# Shaping a minibinder against an SMI1/KNR4 family protein

The target is an SMI1/KNR4 family protein from Flavobacteriales.

Target sequence: MSWDVAILKEKFDLNDQDYLPSPLGNRSEIVKELCALLPGLDFSDPSWGRYEGNGFSIEFSTGDDESVNTIMLHVRGGGDPMPVITLILLEQKWEAMDCSTGEFMDCKNMDDTSWVEFQKFRDKIIDRG

Starting binder: GLSLEELIEILKKRFYKVARKKWPQLKKKGIDKEVLDEMFERIVKTIKKKAEKDPEEGIKTAKKYIILVLFGRFESILRFL

Modelled complex:
């Protein structure tokens, strides 16, 4: 179970039924740029990056195609992943959507409320099982 | 905010619209119309099952599938169904 974030080229409205995504770019270039930005990011499989932070992990899913239109982040653990996500958004000039709320994240004022709520929900399920 | 029914309707329209745009790639991967229809049926079933346990989880799951569909992650969806 992970807290999921979609990295996108541009903001859009979930209610816009006609929207189709703009590409982020070429997968090999994206992998190269992300690895340069995040020391220790492991893209041994170009489709799946793995990053270990302090108390958290982030999987980067670039998908199956060479033209990448989104990168799905799967965030697990605890700690504070927001600085890593913020760095990516600022340096690449990309946007991010919280998959659980459908709301765009503000890279100039990152809010961890959804991440904290996810951790509480996850911990409630684990305590039951 | 949107109701679960409104989100499922948005999901349906996006699912088939994106599938039409990606149709040659999907066919190459063995995803025909019958497989697409079954995928959508299973997605809706999953959303409704989660909503029965917790209505907010149903909403969250629907939004997640809307995003996955919008960005053409059909093979990822198929693997998790």
């Amino acid at each position: 179970m992970s807290w999921d974030v979609a990295i996108l080229k541009e903001k859009f409205d979930l209610n816009d039924q006609d929207y189709l995504p703009s590409p982020l770019g070429n997968r090999s270039e994206i992998v190269k740029e992300l690895c340069a930005l995040l020391p220790g990011l492991d893209f041994s499989d170009p489709s799946w990056g793995r990053y270990e932070g302090n108390g958290f992990s982030i999987e980067f899913s670039t998908g199956d195609d060479e033209s990448v239109n989104t990168i799905m982040l799967h965030v697990r653990g605890g700690g504070d992943p927001m600085p890593v996500i913020t760095l990516i958004l600022l340096e690449q000039k990309w946007e991010a959507m919280d998959c659980s709320t459908g709301e765009f994240m503000d890279c100039k004022n990152m809010d961890d409320t959804s991440w904290v709520e996810f951790q509480k929900f996850r911990d409630k399920i684990i305590d039951r099982g | 905010g949107l109701s679960l029914e409104e989100l499922i309707e948005i999901l349906k329209k996006r699912f088939y619209k994106v599938a039409r745009k990606k149709w040659p790639q999907l066919k190459k991967k063995g995803i025909d119309k019958e497989v697409l229809d079954e995928m959508f049926e299973r997605i809706v079933k999953t959303i409704k099952k989660k909503a029965e346990k917790d209505p907010e989880e149903g909403i969250k799951t629907a939004k997640k599938y809307i995003i996955l569909v919008l960005f053409g992650r059909f093979e990822s969806i198929l693997r998790f169904l």

Every structure and every effect on binding described here comes from computation, not from experiment.

## Helix 3 and its neighbours

In the binder's helix 3, L70 rests against the target's F12, Y19 and P21, and F71 nestles among its L8, F12, P21, N69 and T70. Is the L70D and F71L variant a poorer binder than the starting design? Yes, it is predicted to be poorer, and it cannot be placed reliably on the target. A charge in this oily patch is probably costly, and so may be the loss of the ring, but the two effects cannot be separated.

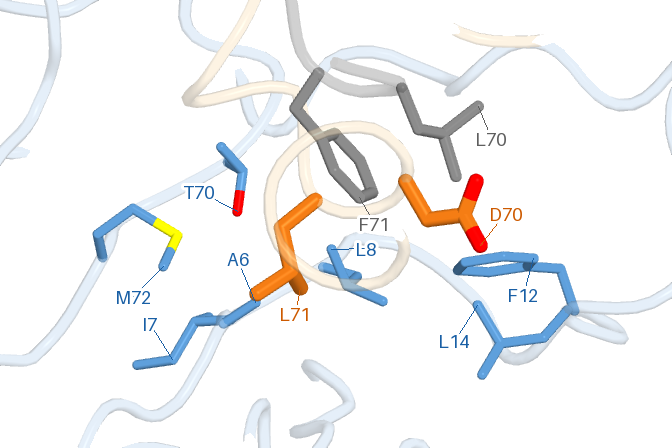
L70D and F71L, overlaid on the starting pose, with old side chains gray, new ones orange, and target residues including L8, F12 and T70 blue. Dashes in these pictures mark polar contacts in a single prediction; the text counts only contacts that most of the models share.

Binder E57, earlier in that helix, has no lasting contact with the target. Suppose E57S is introduced: what happens to binding? Little change is predicted. Serine finds no partner either, though binder I10 now meets target N15. The starting design remains the current lead.

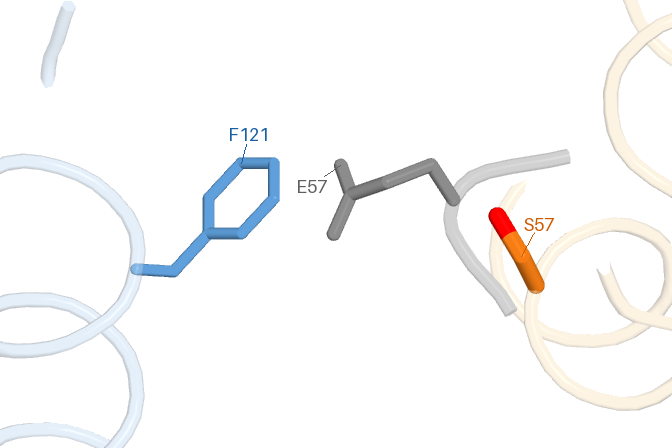
E57S beside the target's F121.

Binder K21, in helix 1, grazes target L20, while I67, in helix 3, lies against target M97 and C99. Is K21F with I67Y an upgrade? No, it is a predicted downgrade, with no dependable bound arrangement, and is dropped. Tyrosine may be too bulky for the isoleucine's place, though either change could be responsible.

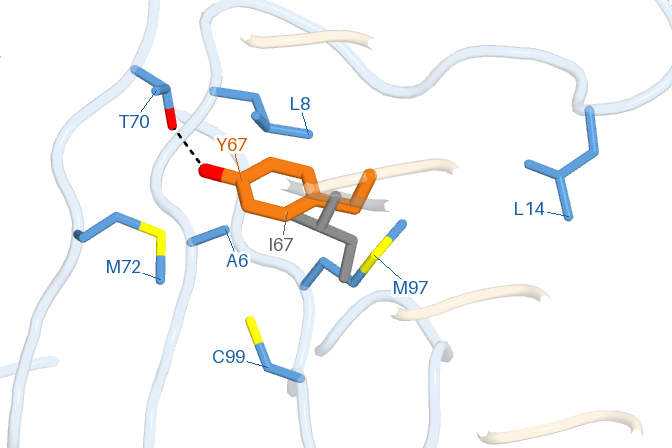
I67Y among target residues including M72, M97 and C99.

## The flanking helices 4 and 2

Binder S76, in helix 4, makes no steady contact. Does S76L strengthen binding? Yes, modelled binding strengthens, and this variant becomes the current lead. Leucine settles against the target's W48 and M72, probably covering a nonpolar surface that serine is too small and polar to use. Binder R73 also leans on target T70, and binder R79 forms a salt bridge with target E59.

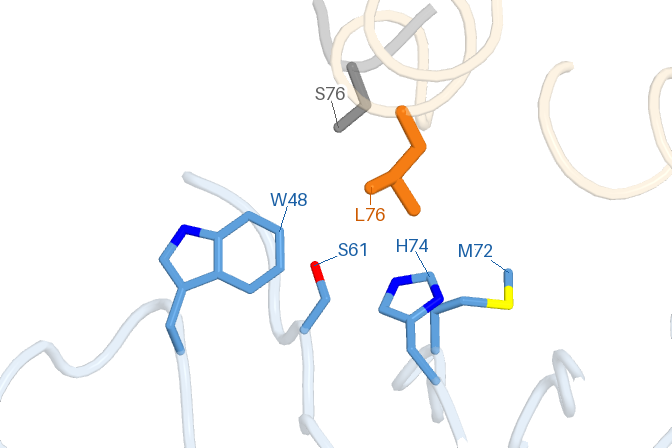
S76L with the target's W48, S61, M72 and H74.

Binder K53, in helix 2, has no regular partner. Is the K53I variant a poorer binder than the current lead? No, it is predicted to be better, and it is kept. Isoleucine meets F121 and I125 on a target helix, where a branched hydrocarbon plausibly suits the surface better than a charge. Helix 3 gains contacts too, including a backbone hydrogen bond between binder K64 and target C99.

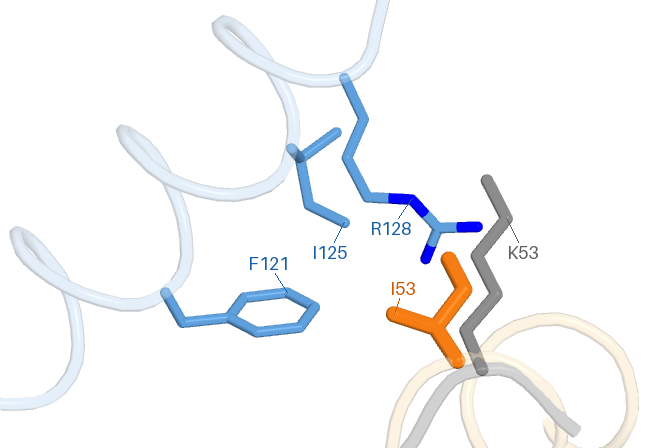
K53I near the target's F121, I125 and R128, with the earlier binder overlaid on the new pose.

## Along the face of helix 3

Binder K64 touches target D4 and C99, forming a salt bridge to the first and that backbone bond to the second. Binder L70 now lies against target F12 and Y19. What happens if K64R and L70I are introduced together? Binding is expected to improve, and both are carried forward. Arginine keeps the lysine's interactions, while isoleucine retains F12 but gives up Y19, so the contacts do not explain the gain.

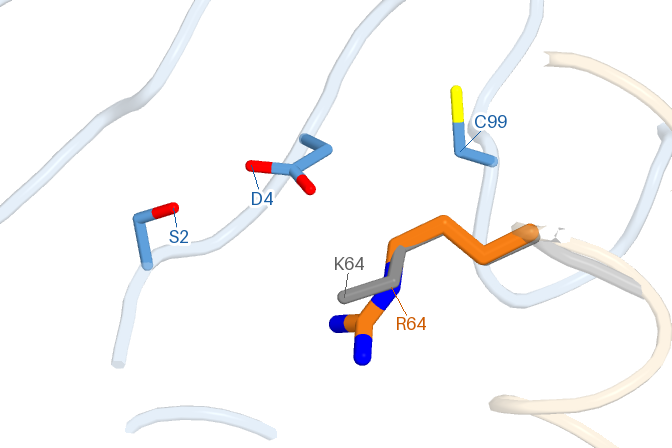
K64R with the target's S2, D4 and C99.

Binder K63 touches target T101 and hydrogen bonds to its backbone, and binder L68 sits against target M72. Is K63F with L68Y an upgrade? Yes, a predicted upgrade, and the current lead takes both. Phenylalanine spreads across the target's L14, S100 and T101, while tyrosine keeps M72 and adds a hydrogen bond to target D4. Wider nonpolar contact, the new bond or both may outweigh losses elsewhere, including the salt bridge from binder K22 to target D65.

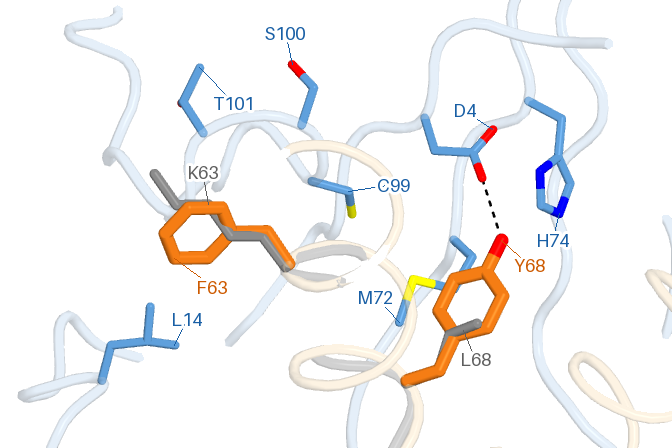
K63F and L68Y with target residues including D4, L14, M72 and T101.

Binder E57 now touches target F121. Binder F71 occupies its pocket by target L8, F12 and P21, with a backbone hydrogen bond to target N69. Do E57D and F71Y together strengthen binding? No, computed binding gets much weaker, and neither is kept. Both side chains retain their neighbours, but the bond to N69 disappears and binder I53 loses target F121. A hydroxyl stranded in a greasy pocket is a plausible cause, although the shorter acid at 57 may contribute.

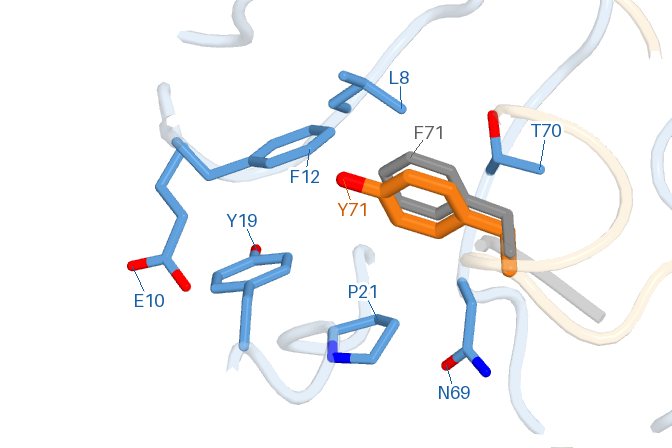
F71Y among target residues including L8, F12, P21 and N69.

In the current lead, K21 only brushes target L20, E57 touches target F121, and K60 rests on target S100. Is the K21R, E57Y and K60R variant a poorer binder? No, it is modelled as a better one, and all three changes stay. R21 lies against L20, Y57 reaches the target's M1, F121 and I125, and R60 hydrogen bonds to S100 while also touching F121. Nearby, binder D54 gains a salt bridge with target K124, though binder I53 lets go of F121. Fuller coverage of the target helix probably helps, but no single change can claim the credit.

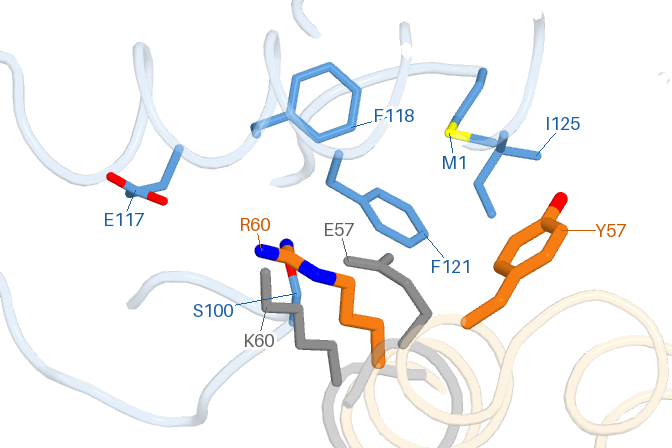
E57Y and K60R with target residues including M1, S100, F121 and I125.

## The rim and the target's loops

Binder Q25, in helix 1, has no stable contact. Suppose it is changed by Q25K: what happens to binding? The prediction barely moves, and the change is not kept. Lysine does form a salt bridge with D65 in a target loop, but such pairs often earn little when water competes for both charges.

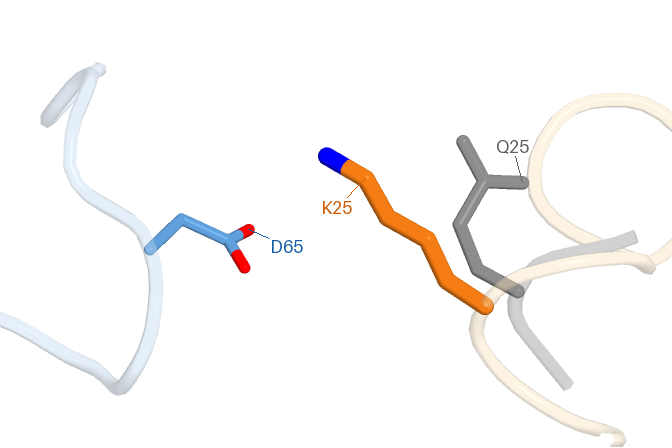
Q25K and the target's D65.

Binder L2, near the start of the chain, now has no steady partner, while F80, in helix 4, rests against target H74. Is L2Y with F80M an upgrade? No, it is more of a predicted sidegrade, and the current lead stands. Tyrosine hydrogen bonds to target N15, and methionine loses H74. These effects may cancel, or both may be small.

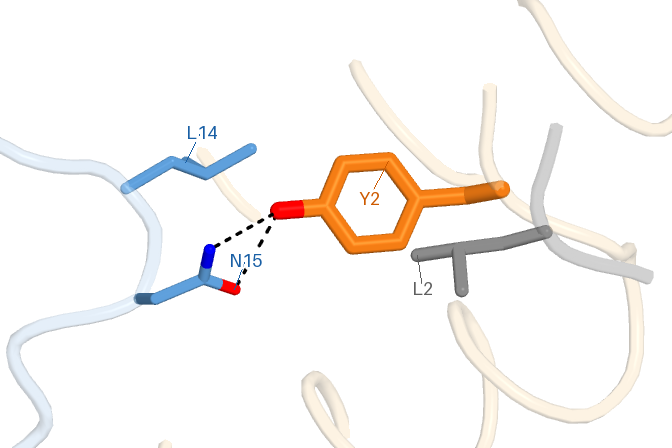
L2Y beside the target's L14 and N15.

Neither L2 nor helix 1's I10 holds the target steadily, and binder E75, in helix 4, sits near the like charge of target D64. Do L2Y, I10M and E75D strengthen binding? No, predicted binding stays about the same, so none is adopted. Y2 again bonds to target N15 and M10 reaches target L14, but aspartate is still an acid near D64, so any repulsion probably persists.

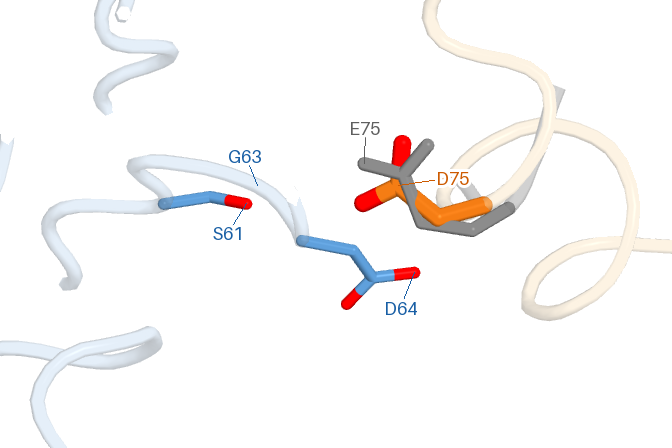
E75D with the target's S61, G63 and D64.

Binder I77, in helix 4, lacks a consistent contact, as does Q25. Is the Q25K and I77V variant a poorer binder? No, it is computed to be equivalent, and the current lead is unchanged. The bridge to target D65 reappears, and valine finds no partner. Binder R79 pairs with target E59 but also approaches target R76, perhaps offsetting attraction with repulsion.

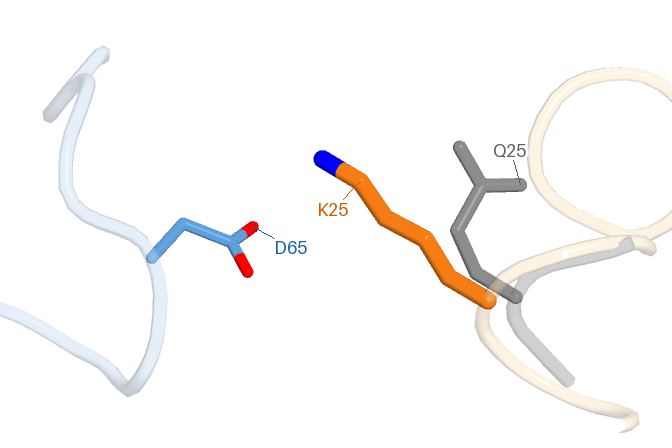
Q25K in this variant, shown with the target's D65.

## Around the target's strands

Binder K29, in helix 1, skims target D64, and binder F63 covers target L14, S100 and T101. What follows if K29F and F63L are introduced? Little change in binding is expected, and both are left behind. F29 has no steady contact, while L63 keeps S100 and T101 without L14. Position 63 thus appears to accept a nonpolar side chain without a ring.

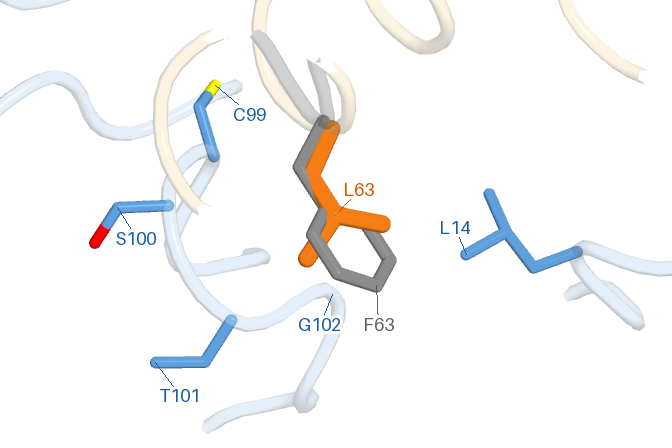
F63L with target residues including L14, S100 and T101.

Binder R64 has its salt bridge to target D4 and backbone bond to target C99. Binder R73, in the loop after helix 3, hydrogen bonds to target S61 and the backbones of S61 and T70, and lies along T70 and M72. Is R64L with R73D an upgrade? No, it is a large predicted downgrade, and is discarded. Leucine touches D4 but cannot pair with its charge, and D73 loses all steady contact. Aspartate lacks arginine's reach and hydrogen bond donors, which probably matters, though the lost salt bridge may share the blame.

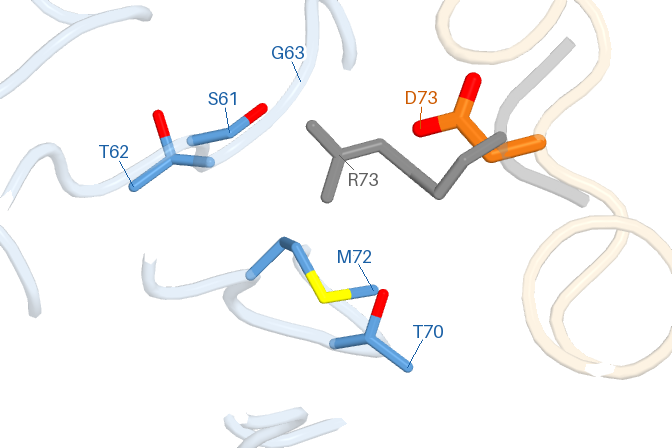
R73D with target residues including S61, T70 and M72.

Binder W23, in helix 1, has no lasting target contact, E75 lies near target D64, and F80 touches target H74. Do W23F, E75D and F80M strengthen binding? No, modelled binding holds roughly level, and the current lead stays. F23 remains unengaged, the acids remain close, and H74 is released again, suggesting that this contact is dispensable.

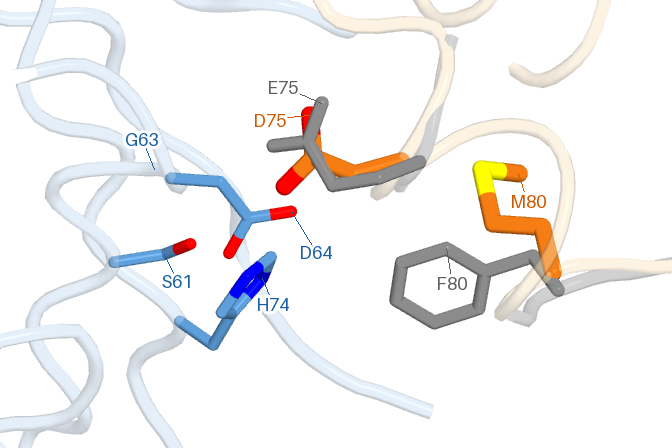
E75D and F80M with the target's S61, G63, D64 and H74.

Binder F40, in helix 2, has no steady target partner, whereas R64 engages target D4 and C99. Is the F40L and R64K variant a poorer binder? No, it is predicted to be equivalent, and is not taken up. L40 stays unengaged, and lysine keeps the backbone bond but loses the salt bridge. That bridge therefore seems inessential, which hints that R73D drives much of the earlier large loss.

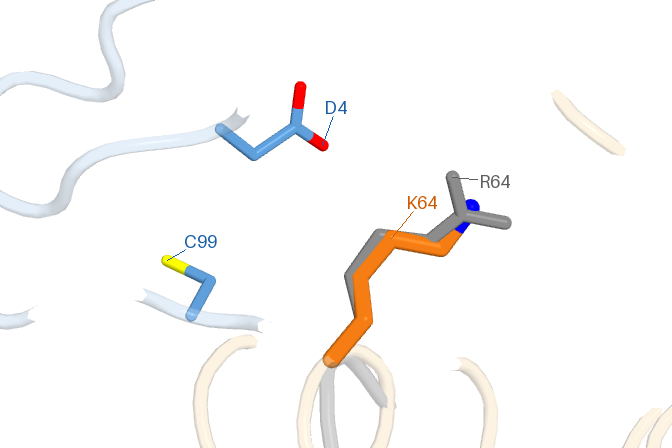
R64K with the target's D4 and C99.

## The whole interface

The best design carries K21R, K53I, E57Y, K60R, K63F, K64R, L68Y, L70I and S76L. It is predicted to bind far better than the start, with a confidently modelled interface.

Its sequence: GLSLEELIEILKKRFYKVARRKWPQLKKKGIDKEVLDEMFERIVKTIKKKAEIDPEYGIRTAFRYIIYVIFGRFELILRFL

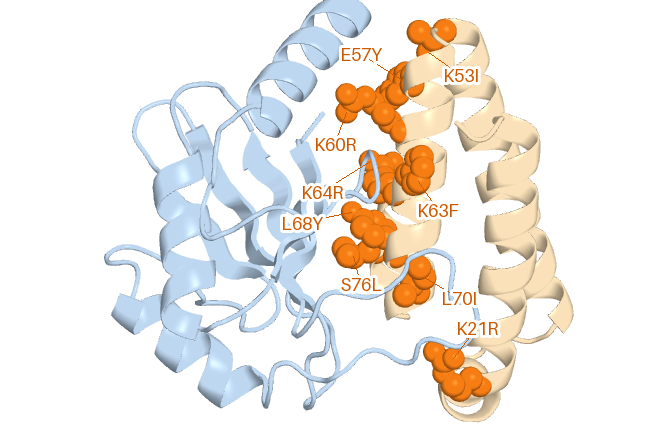
The final complex, with the target pale blue, the binder pale orange, and side chains that differ from the start as orange spheres.

What, then, does this target want? The predictions favour a nonpolar core on binder helix 3: phenylalanine at 71 in the pocket of target L8, F12 and P21, isoleucine or leucine at 70 against target F12, and isoleucine at 67 against target M97 and C99. The clearest gains, each made by a single change, extend that core with leucine at 76 beside target W48 and M72, and isoleucine at 53 beside the target helix bearing I125 and R128.

Around the core, with support only from combined changes, they favour tyrosine at binder position 57 and arginine at 60 over target F121, arginine at 21 by target L20, phenylalanine or leucine at 63, and tyrosine at 68 bonding to target D4. They also favour arginine or lysine at 64, and keeping binder R73 to donate hydrogen bonds to target S61 and T70.

The changes to avoid, each seen only in combination, are an acid at binder position 70 or 73, leucine or tyrosine at 71, and a bulky ring at 67; their companions K21F, E57D and R64L remain suspect too. Extra polar contacts at the rim, from positions 2 and 25, bring little predicted benefit.